Binding a DUF2267 domain-containing protein from Pedomonas

The surface this binder covers is mostly helical, with nonpolar and aromatic patches bordered by charged side chains. It belongs to a DUF2267 domain-containing protein from Pedomonas.

Target sequence: MSTTGLDDFDKTLEASRAWLGEIGEAIGPDTQRCYHALRAVLTTLRDRLPIDQSALLAAELPLLIRGVFYEGFRPADVPLPLRRQDEFVTLVAKRFGNIGPVSPRASTIAVFRVLQRHLSRPLLATLKTSLPQEIRALFQPEPAADAPGPHRDDAPSRSATGESPSRDWGTALSGQESDPHIRPDKLS

Starting design, a 66-residue minibinder: RALAAYTFDEIVEEIKKYFPDLDEEDIETLAKYALEALEALRRYRENGIRSAEDFFRFFKEEFERR

This is the structural model for those sequences.
């Protein structure tokens, strides 16, 4: 029997169940498939980020998801040289394994949307600055029909660690490195 | 507290309560990952680390030692 209650662990189980449910809204309600999607996307994102930023991301994950995030982590090998979106998604597909008819790209977008809902604004800004533009674009601009976040001032996360250099990186997110000013993703 | 007390079997049983639809292999894999994360956090606390930046530095060093 554990020495004290499992309150923090139960909270992370509740949070993890919520995350899987939100992923399932996009890719279907199969919990096992959602779990494999979460694992494949998080470990690929972990490996693309500089080590310092992987650790910051991990610190905001629920404990159980943090354990998943660290699966097979080899910090000496990161950041992987993934620059294009298709390279990132291909690695996600490889880590997904054979779990049925699920689009790796749709799964990646679903997991990234869940990250946007739950991670602090300063961390999201930091991650986006660190990622190549095509991979950053998988954090899809909050479509007006989805949850753009209740309001920016509702984000309690900006009180602590990062400052948002705010509008300059937002403007810079519009282009890809190969053609910085001509990408259709510059639509606002 | 919660970080110091968990055994693998306790973690498995709690995961089963929350994710009864996962098969045993995935539950055990999740439990393994959770235990590794709990052990890393325990070492983080035992070394007096109190901020996310300290945790990040500690965790980076732990993983580079492998």
């Amino acid at each position: 029997m554990s020495t004290t209650g499992l309150d923090d662990f139960d909270k992370t189980l509740e949070a993890s169940r919520a995350w899987l449910g939100e992923i399932g809204e996009a890719i279907g309600p199969d919990t096992q498939r959602c779990y494999h999607a979460l694992r494949a996307v998080l470990t690929t994102l972990r490996d693309r980020l500089p080590i310092d930023q992987s650790a910051l991301l991990a610190a905001e994950l629920p404990l159980l998801i943090r354990g998943v995030f660290y699966e097979g982590f080899r910090p000496a090998d990161v950041p992987l040289p993934l620059r294009r979106q298709d390279e990132f998604v291909t690695l996600v597909a490889k880590r997904f394994g054979n779990i049925g008819p699920v689009s790796p790209r749709a799964s990646t977008i679903a997991v990234f949307r869940v990250l946007q809902r739950h991670l602090s604004r300063p961390l999201l800004a930091t991650l986006k600055t660190s990622l190549p533009q095509e991979i950053r674009a998988l954090f899809q601009p909050e479509p007006a029909a989805d949850a753009p976040g209740p309001h920016r001032d509702d984000a309690p996360s900006r009180s602590a660690t990062g400052e948002s250099p705010s509008r300059d990186w937002g403007t810079a997110l519009s282009g890809q490195e190969s053609d910085p000013h001509i990408r259709p993703d510059k639509l606002s | 507290r919660a970080l110091a007390a968990y055994t693998f079997d306790e973690i498995v049983e709690e995961i089963k309560k929350y994710f009864p639809d996962l098969d045993e292999e995935d539950i055990e894999t999740l439990a393994k990952y959770a235990l590794e994360a709990l052990e890393a956090l325990r070492r983080y606390r035992e070394n007096g680390i109190r901020s996310a930046e300290d945790f990040f530095r500690f965790f980076k060093e732990e993983f580079e030692r492998r």

Every structure and binding effect described here is computed, not measured. Each trial makes substitutions in the template, the best binder so far, and is compared with it.

Would E to D at position 10 help or hurt the predicted interaction? Neither, really. This site in the binder's first helix makes no lasting contact with either side chain, so shortening the acid plausibly matters little. The template stays.

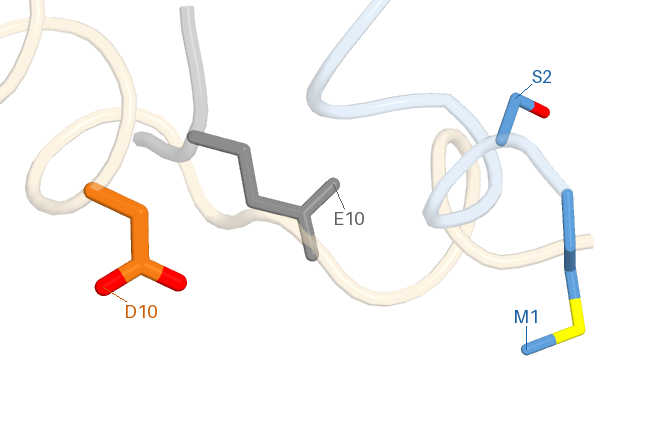
E to D at position 10 near target M1 and S2, with the old side chain gray, the new one orange and target residues blue. The close-ups each come from a single predicted structure, whose polar contacts are dashed; some don't hold up in repeat predictions, and the text doesn't count them.

After E to T at position 10 and L to S at position 22, how well does the binder bind? Probably less well, and it cannot be placed reliably. The binder's loop residue L22 rests against target T31 and Q32, which a small serine may cover poorly, though neither substitution is tested alone. Both are dropped.

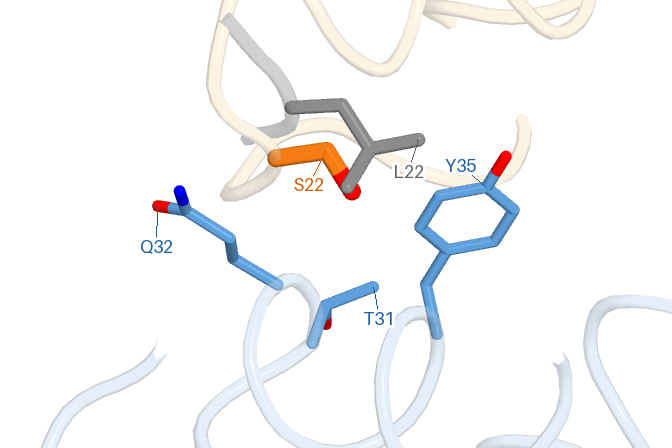
L to S at position 22, with target T31, Q32 and Y35.

If F to Y at position 55 were made, would binding suffer? No, it is predicted to improve. In the binder's third helix, F55 only grazes target A55, A59 and Y70, whereas Y55 lies against target L63 and R66. The pose shifts, and binder Y6 gains a hydrogen bond to the backbone of target L6. The gain may therefore reflect better overall seating as much as the added hydroxyl. This becomes the template.

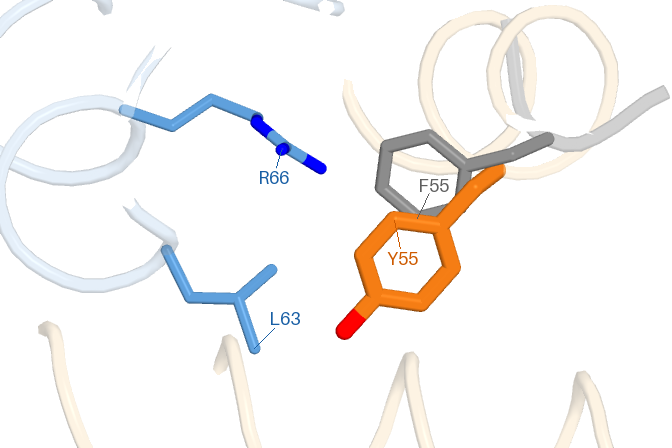
F to Y at position 55, with target L63 and R66 and the old binder laid onto the new pose.

Would A to R at position 34, with E to F at position 64, help or hurt? Hurt greatly, by prediction, leaving no trustworthy pose. A34, in the binder's second helix, sits against target F9, while binder E64 only brushes target P75. A long, charged arginine may not fit alanine's space, though the pairing prevents firm blame. The template stands.

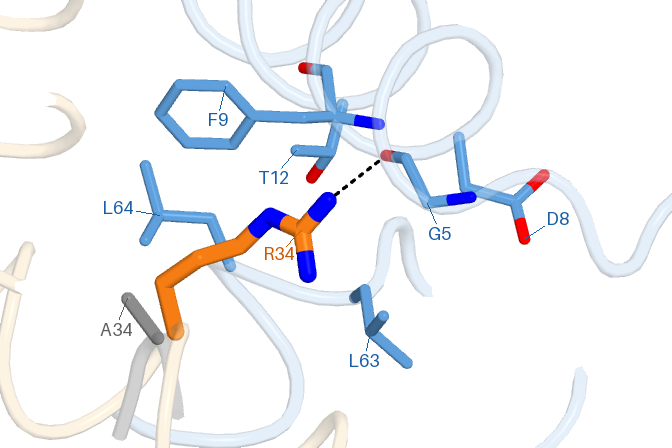
A to R at position 34, with target residues including F9, L63 and L64.

After A to P at position 34 and E to K at position 64, how well does it bind? Probably far less well, again without a dependable pose. Proline could distort the helix facing target F9, and lysine reverses a charge at the interface edge. Position 34 is the likelier culprit, but both trials also alter position 64. Neither substitution is kept.

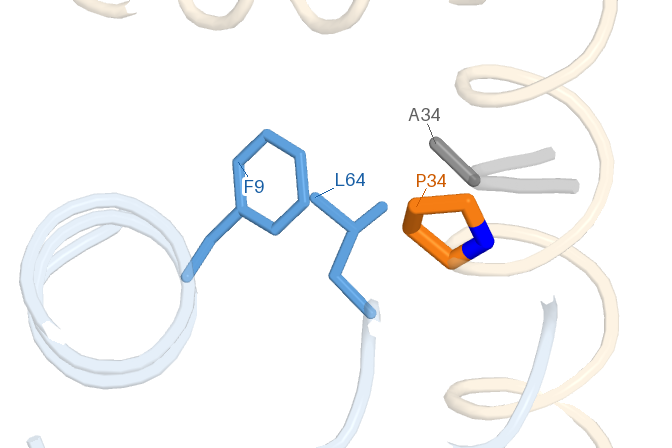
A to P at position 34, with target F9 and L64.

If F to D at position 19 and R to S at position 45 were made, would binding suffer? Yes, severely in the prediction, with no reliable placement. The binder's loop residue F19 covers target S16, R17 and L20, and its second-helix R45 touches target T4 and forms a salt bridge with D8. Losing the ring, the charge pair or both could explain the result. Both are discarded.

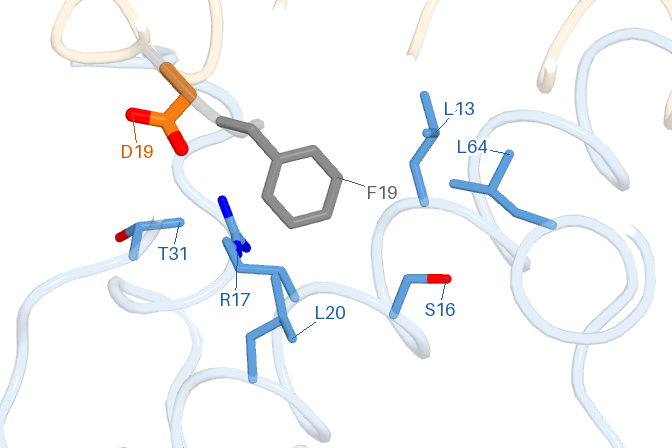
F to D at position 19, with target residues including S16, R17 and L20 and the variant laid onto the earlier pose.

Would I to L at position 15, with F to P at position 19, help or hurt? The prediction is that they hurt badly, and no convincing pose emerges. Binder I15, in the first helix, meets target F9 and L13, and leucine changes its branching. Proline, like aspartate, removes the ring at position 19, suggesting without proving that the ring matters. The template is unchanged.

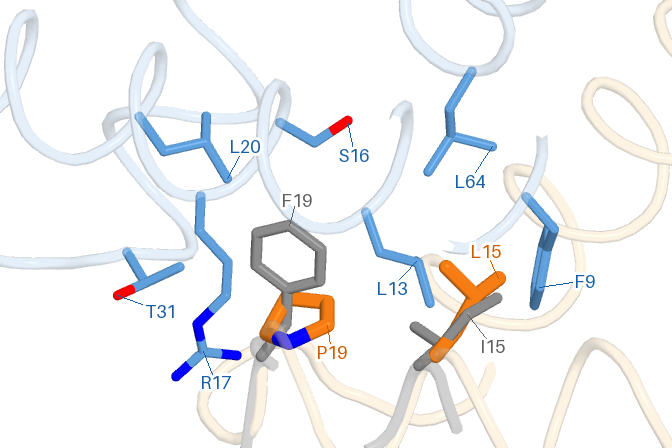
F to P at position 19 and I to L at position 15, with target residues including F9, L13, R17 and L20.

After Y to L at position 18, how well does the binder bind? Probably much less well, and its placement becomes uncertain. Y18, in the binder's first helix, lies across target L13, E14 and R17. This lone substitution suggests that nonpolar bulk is not enough: a flat ring with a polar tip may better suit this partly charged patch. Tyrosine stays.

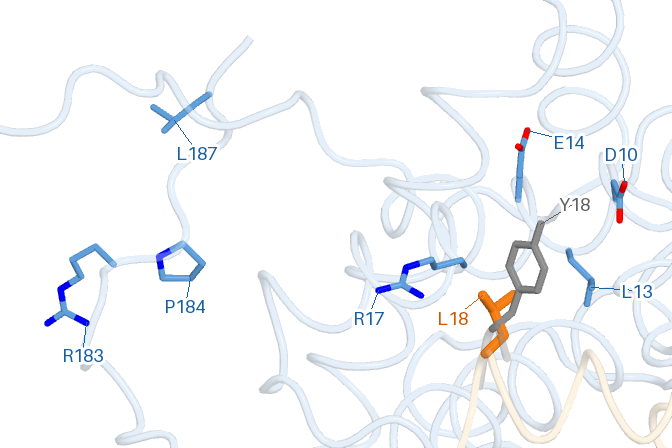
Y to L at position 18, with target residues including L13, E14 and R17.

If L to M at position 41 and F to V at position 56 were made, would binding suffer? No, computed binding improves. Binder position 41, in the second helix, trades contact with target D8 for a light touch on W169 and L173. In the third helix, position 56 moves from target A55 and A59 to D52 and L56. The pose shifts, and binder Y55 gains a hydrogen bond to target Y70. The smaller valine may let this helix settle, but the credit cannot be divided. Both enter the template.

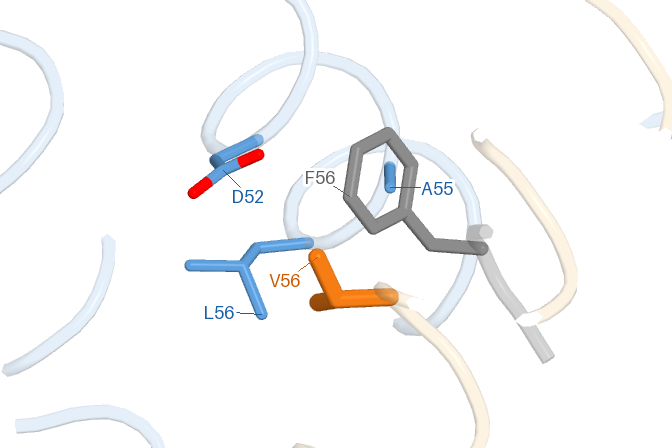
F to V at position 56, with target D52, A55 and L56 and the old binder laid onto the new pose.

Would M to L at position 41, with F to Q at position 63, help or hurt? Hurt, according to the prediction. The restored leucine only skims target L63 and R66. Binder F63, in the third helix, sits against target F73 and P75; glutamine keeps P75, hydrogen-bonds to its backbone and reaches I51, but loses F73. The new bond may not repay the lost aromatic contact, though position 41 could contribute. Both are rejected.

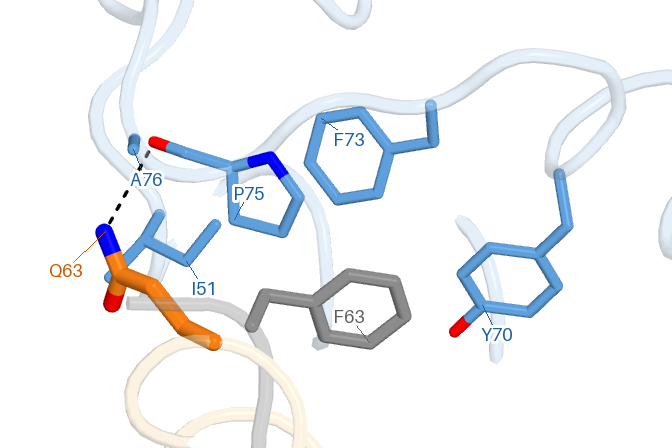
F to Q at position 63, with target residues including I51, F73 and P75.

After Y to N at position 33 and S to T at position 51, how well does it bind? Probably better than before. In the binder's second helix, N33 gives up tyrosine's contact with target V68 but keeps G67 and the hydrogen bond to E71. The binder's loop residue T51 brushes target W169, where serine had no lasting partner, and binder A37 gains target Y70. A smaller residue at position 33 may allow a closer approach, although either substitution could be responsible. Both are carried forward.

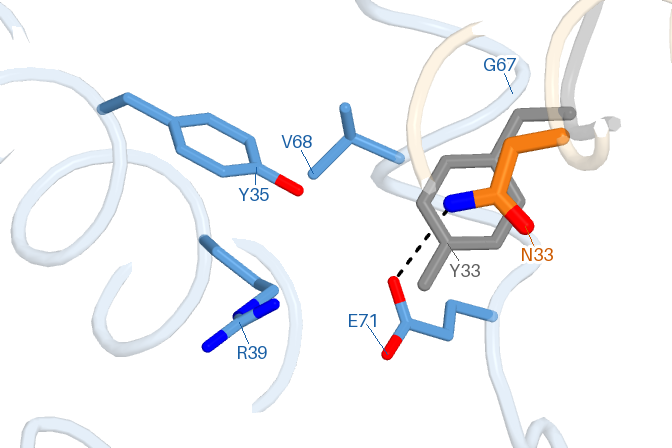
Y to N at position 33, with target residues including G67, V68 and E71.

If L to H at position 38 and R to T at position 50 were made, would binding suffer? Yes, it is expected to. In the binder's second helix, H38 still meets target L63, as leucine does, but is more polar. In the loop, T50 loses arginine's contact with target I182. The pose shifts, and binder A37 leaves target L63 and Y70. Either substitution might be the cause, and neither is kept.

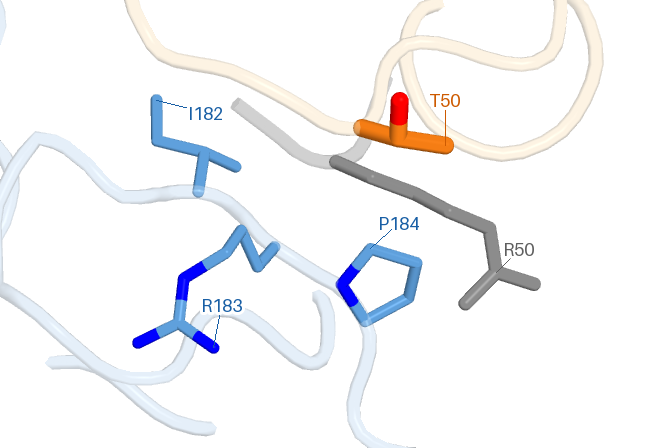
R to T at position 50, with target I182, R183 and P184 and the old binder laid onto the new pose.

Would Y to H at position 18, with K to A at position 60, help or hurt? Hurt, as modelled, and the pose shifts. Binder H18 keeps target L13, E14 and R17 but loses D10, so a ring may preserve more here than leucine does. In the third helix, A60 forfeits lysine's contact with target I51 and its salt bridge to D52, merely grazing P75. Either loss could matter. The template holds.

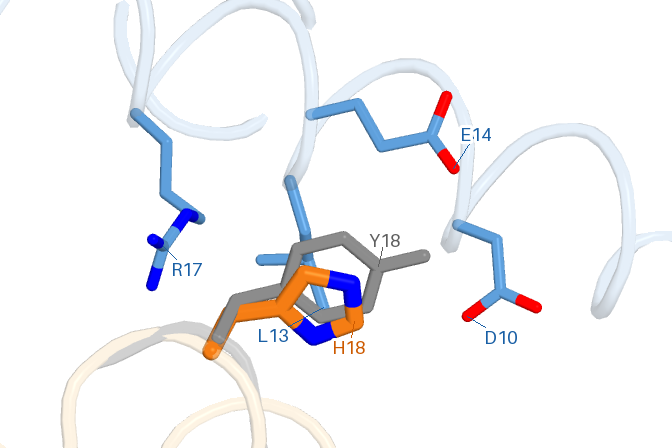
Y to H at position 18, with target D10, L13, E14 and R17.

After L to H at position 38 and A to H at position 52, how well does it bind? Probably less well. Binder H38 again touches target L63, while position 52, in the third helix, swaps target W169 for D52. The pose shifts and binder A37 again loses target L63, hinting that the shared substitution is responsible. Both are set aside.

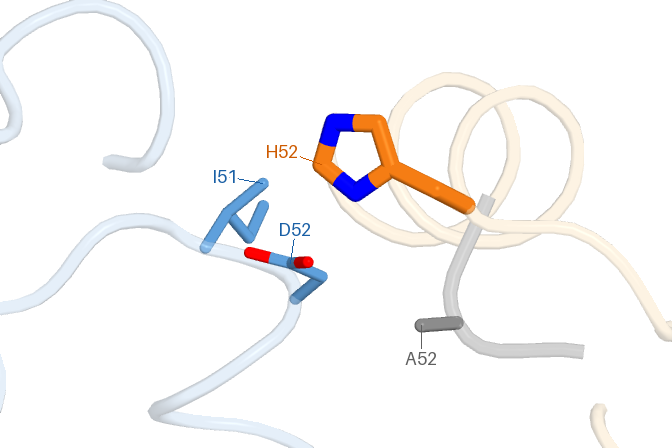
A to H at position 52, with target I51 and D52 and the old binder laid onto the new pose.

If L to H at position 38 were made alone, would binding suffer? Yes, predicted binding weakens. Contact with target L63 survives, but the pose shifts, binder A34 loses target F9, and binder A37 loses target L63 and Y70. The polar ring seems to unseat its neighbors on this nonpolar patch. That could account for both earlier trials containing it, leaving the substitutions at positions 50 and 52 unjudged. Leucine stays.

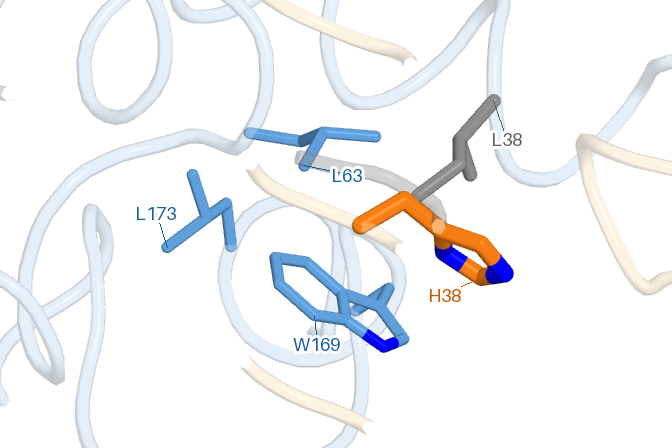
L to H at position 38, with target L63, W169 and L173.

The best design carries N33, M41, T51, Y55 and V56. It is predicted to bind far better than the starting design, with a confidently modelled interface.

Final sequence: RALAAYTFDEIVEEIKKYFPDLDEEDIETLAKNALEALEAMRRYRENGIRTAEDYVRFFKEEFERR

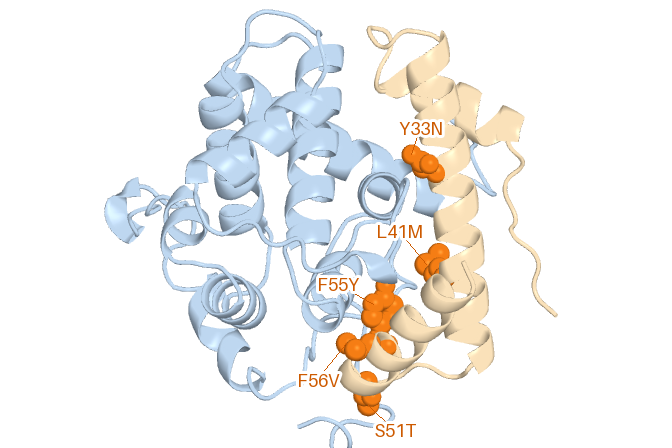
The final complex, with the target pale blue, the binder pale orange and side chains that differ from the start as orange spheres.

The predictions favor a binder that covers the target's nonpolar patches with close-fitting side chains. Single substitutions give the clearest guidance: tyrosine at position 18 over target L13, E14 and R17, leucine at 38 against target L63, and tyrosine at 55, which ends up hydrogen-bonded to target Y70.

Paired substitutions more tentatively favor F19 by target L20, L22 by target T31, a small A34 against target F9, and F63 by target F73. They also support compact N33 and V56, accompanied by T51 and M41, and keeping K60 paired with target D52. Untested binder contacts complete the interface: Y6 and I11 on target F9, D23 and D26 hydrogen-bonded to target Q32, L30 on target Y35 and L64, and F59 on target Y70 and F73. The predictions disfavor leucine at 18 and histidine at 38 and, less certainly, arginine or proline at 34 and loss of the ring at 19 or 63.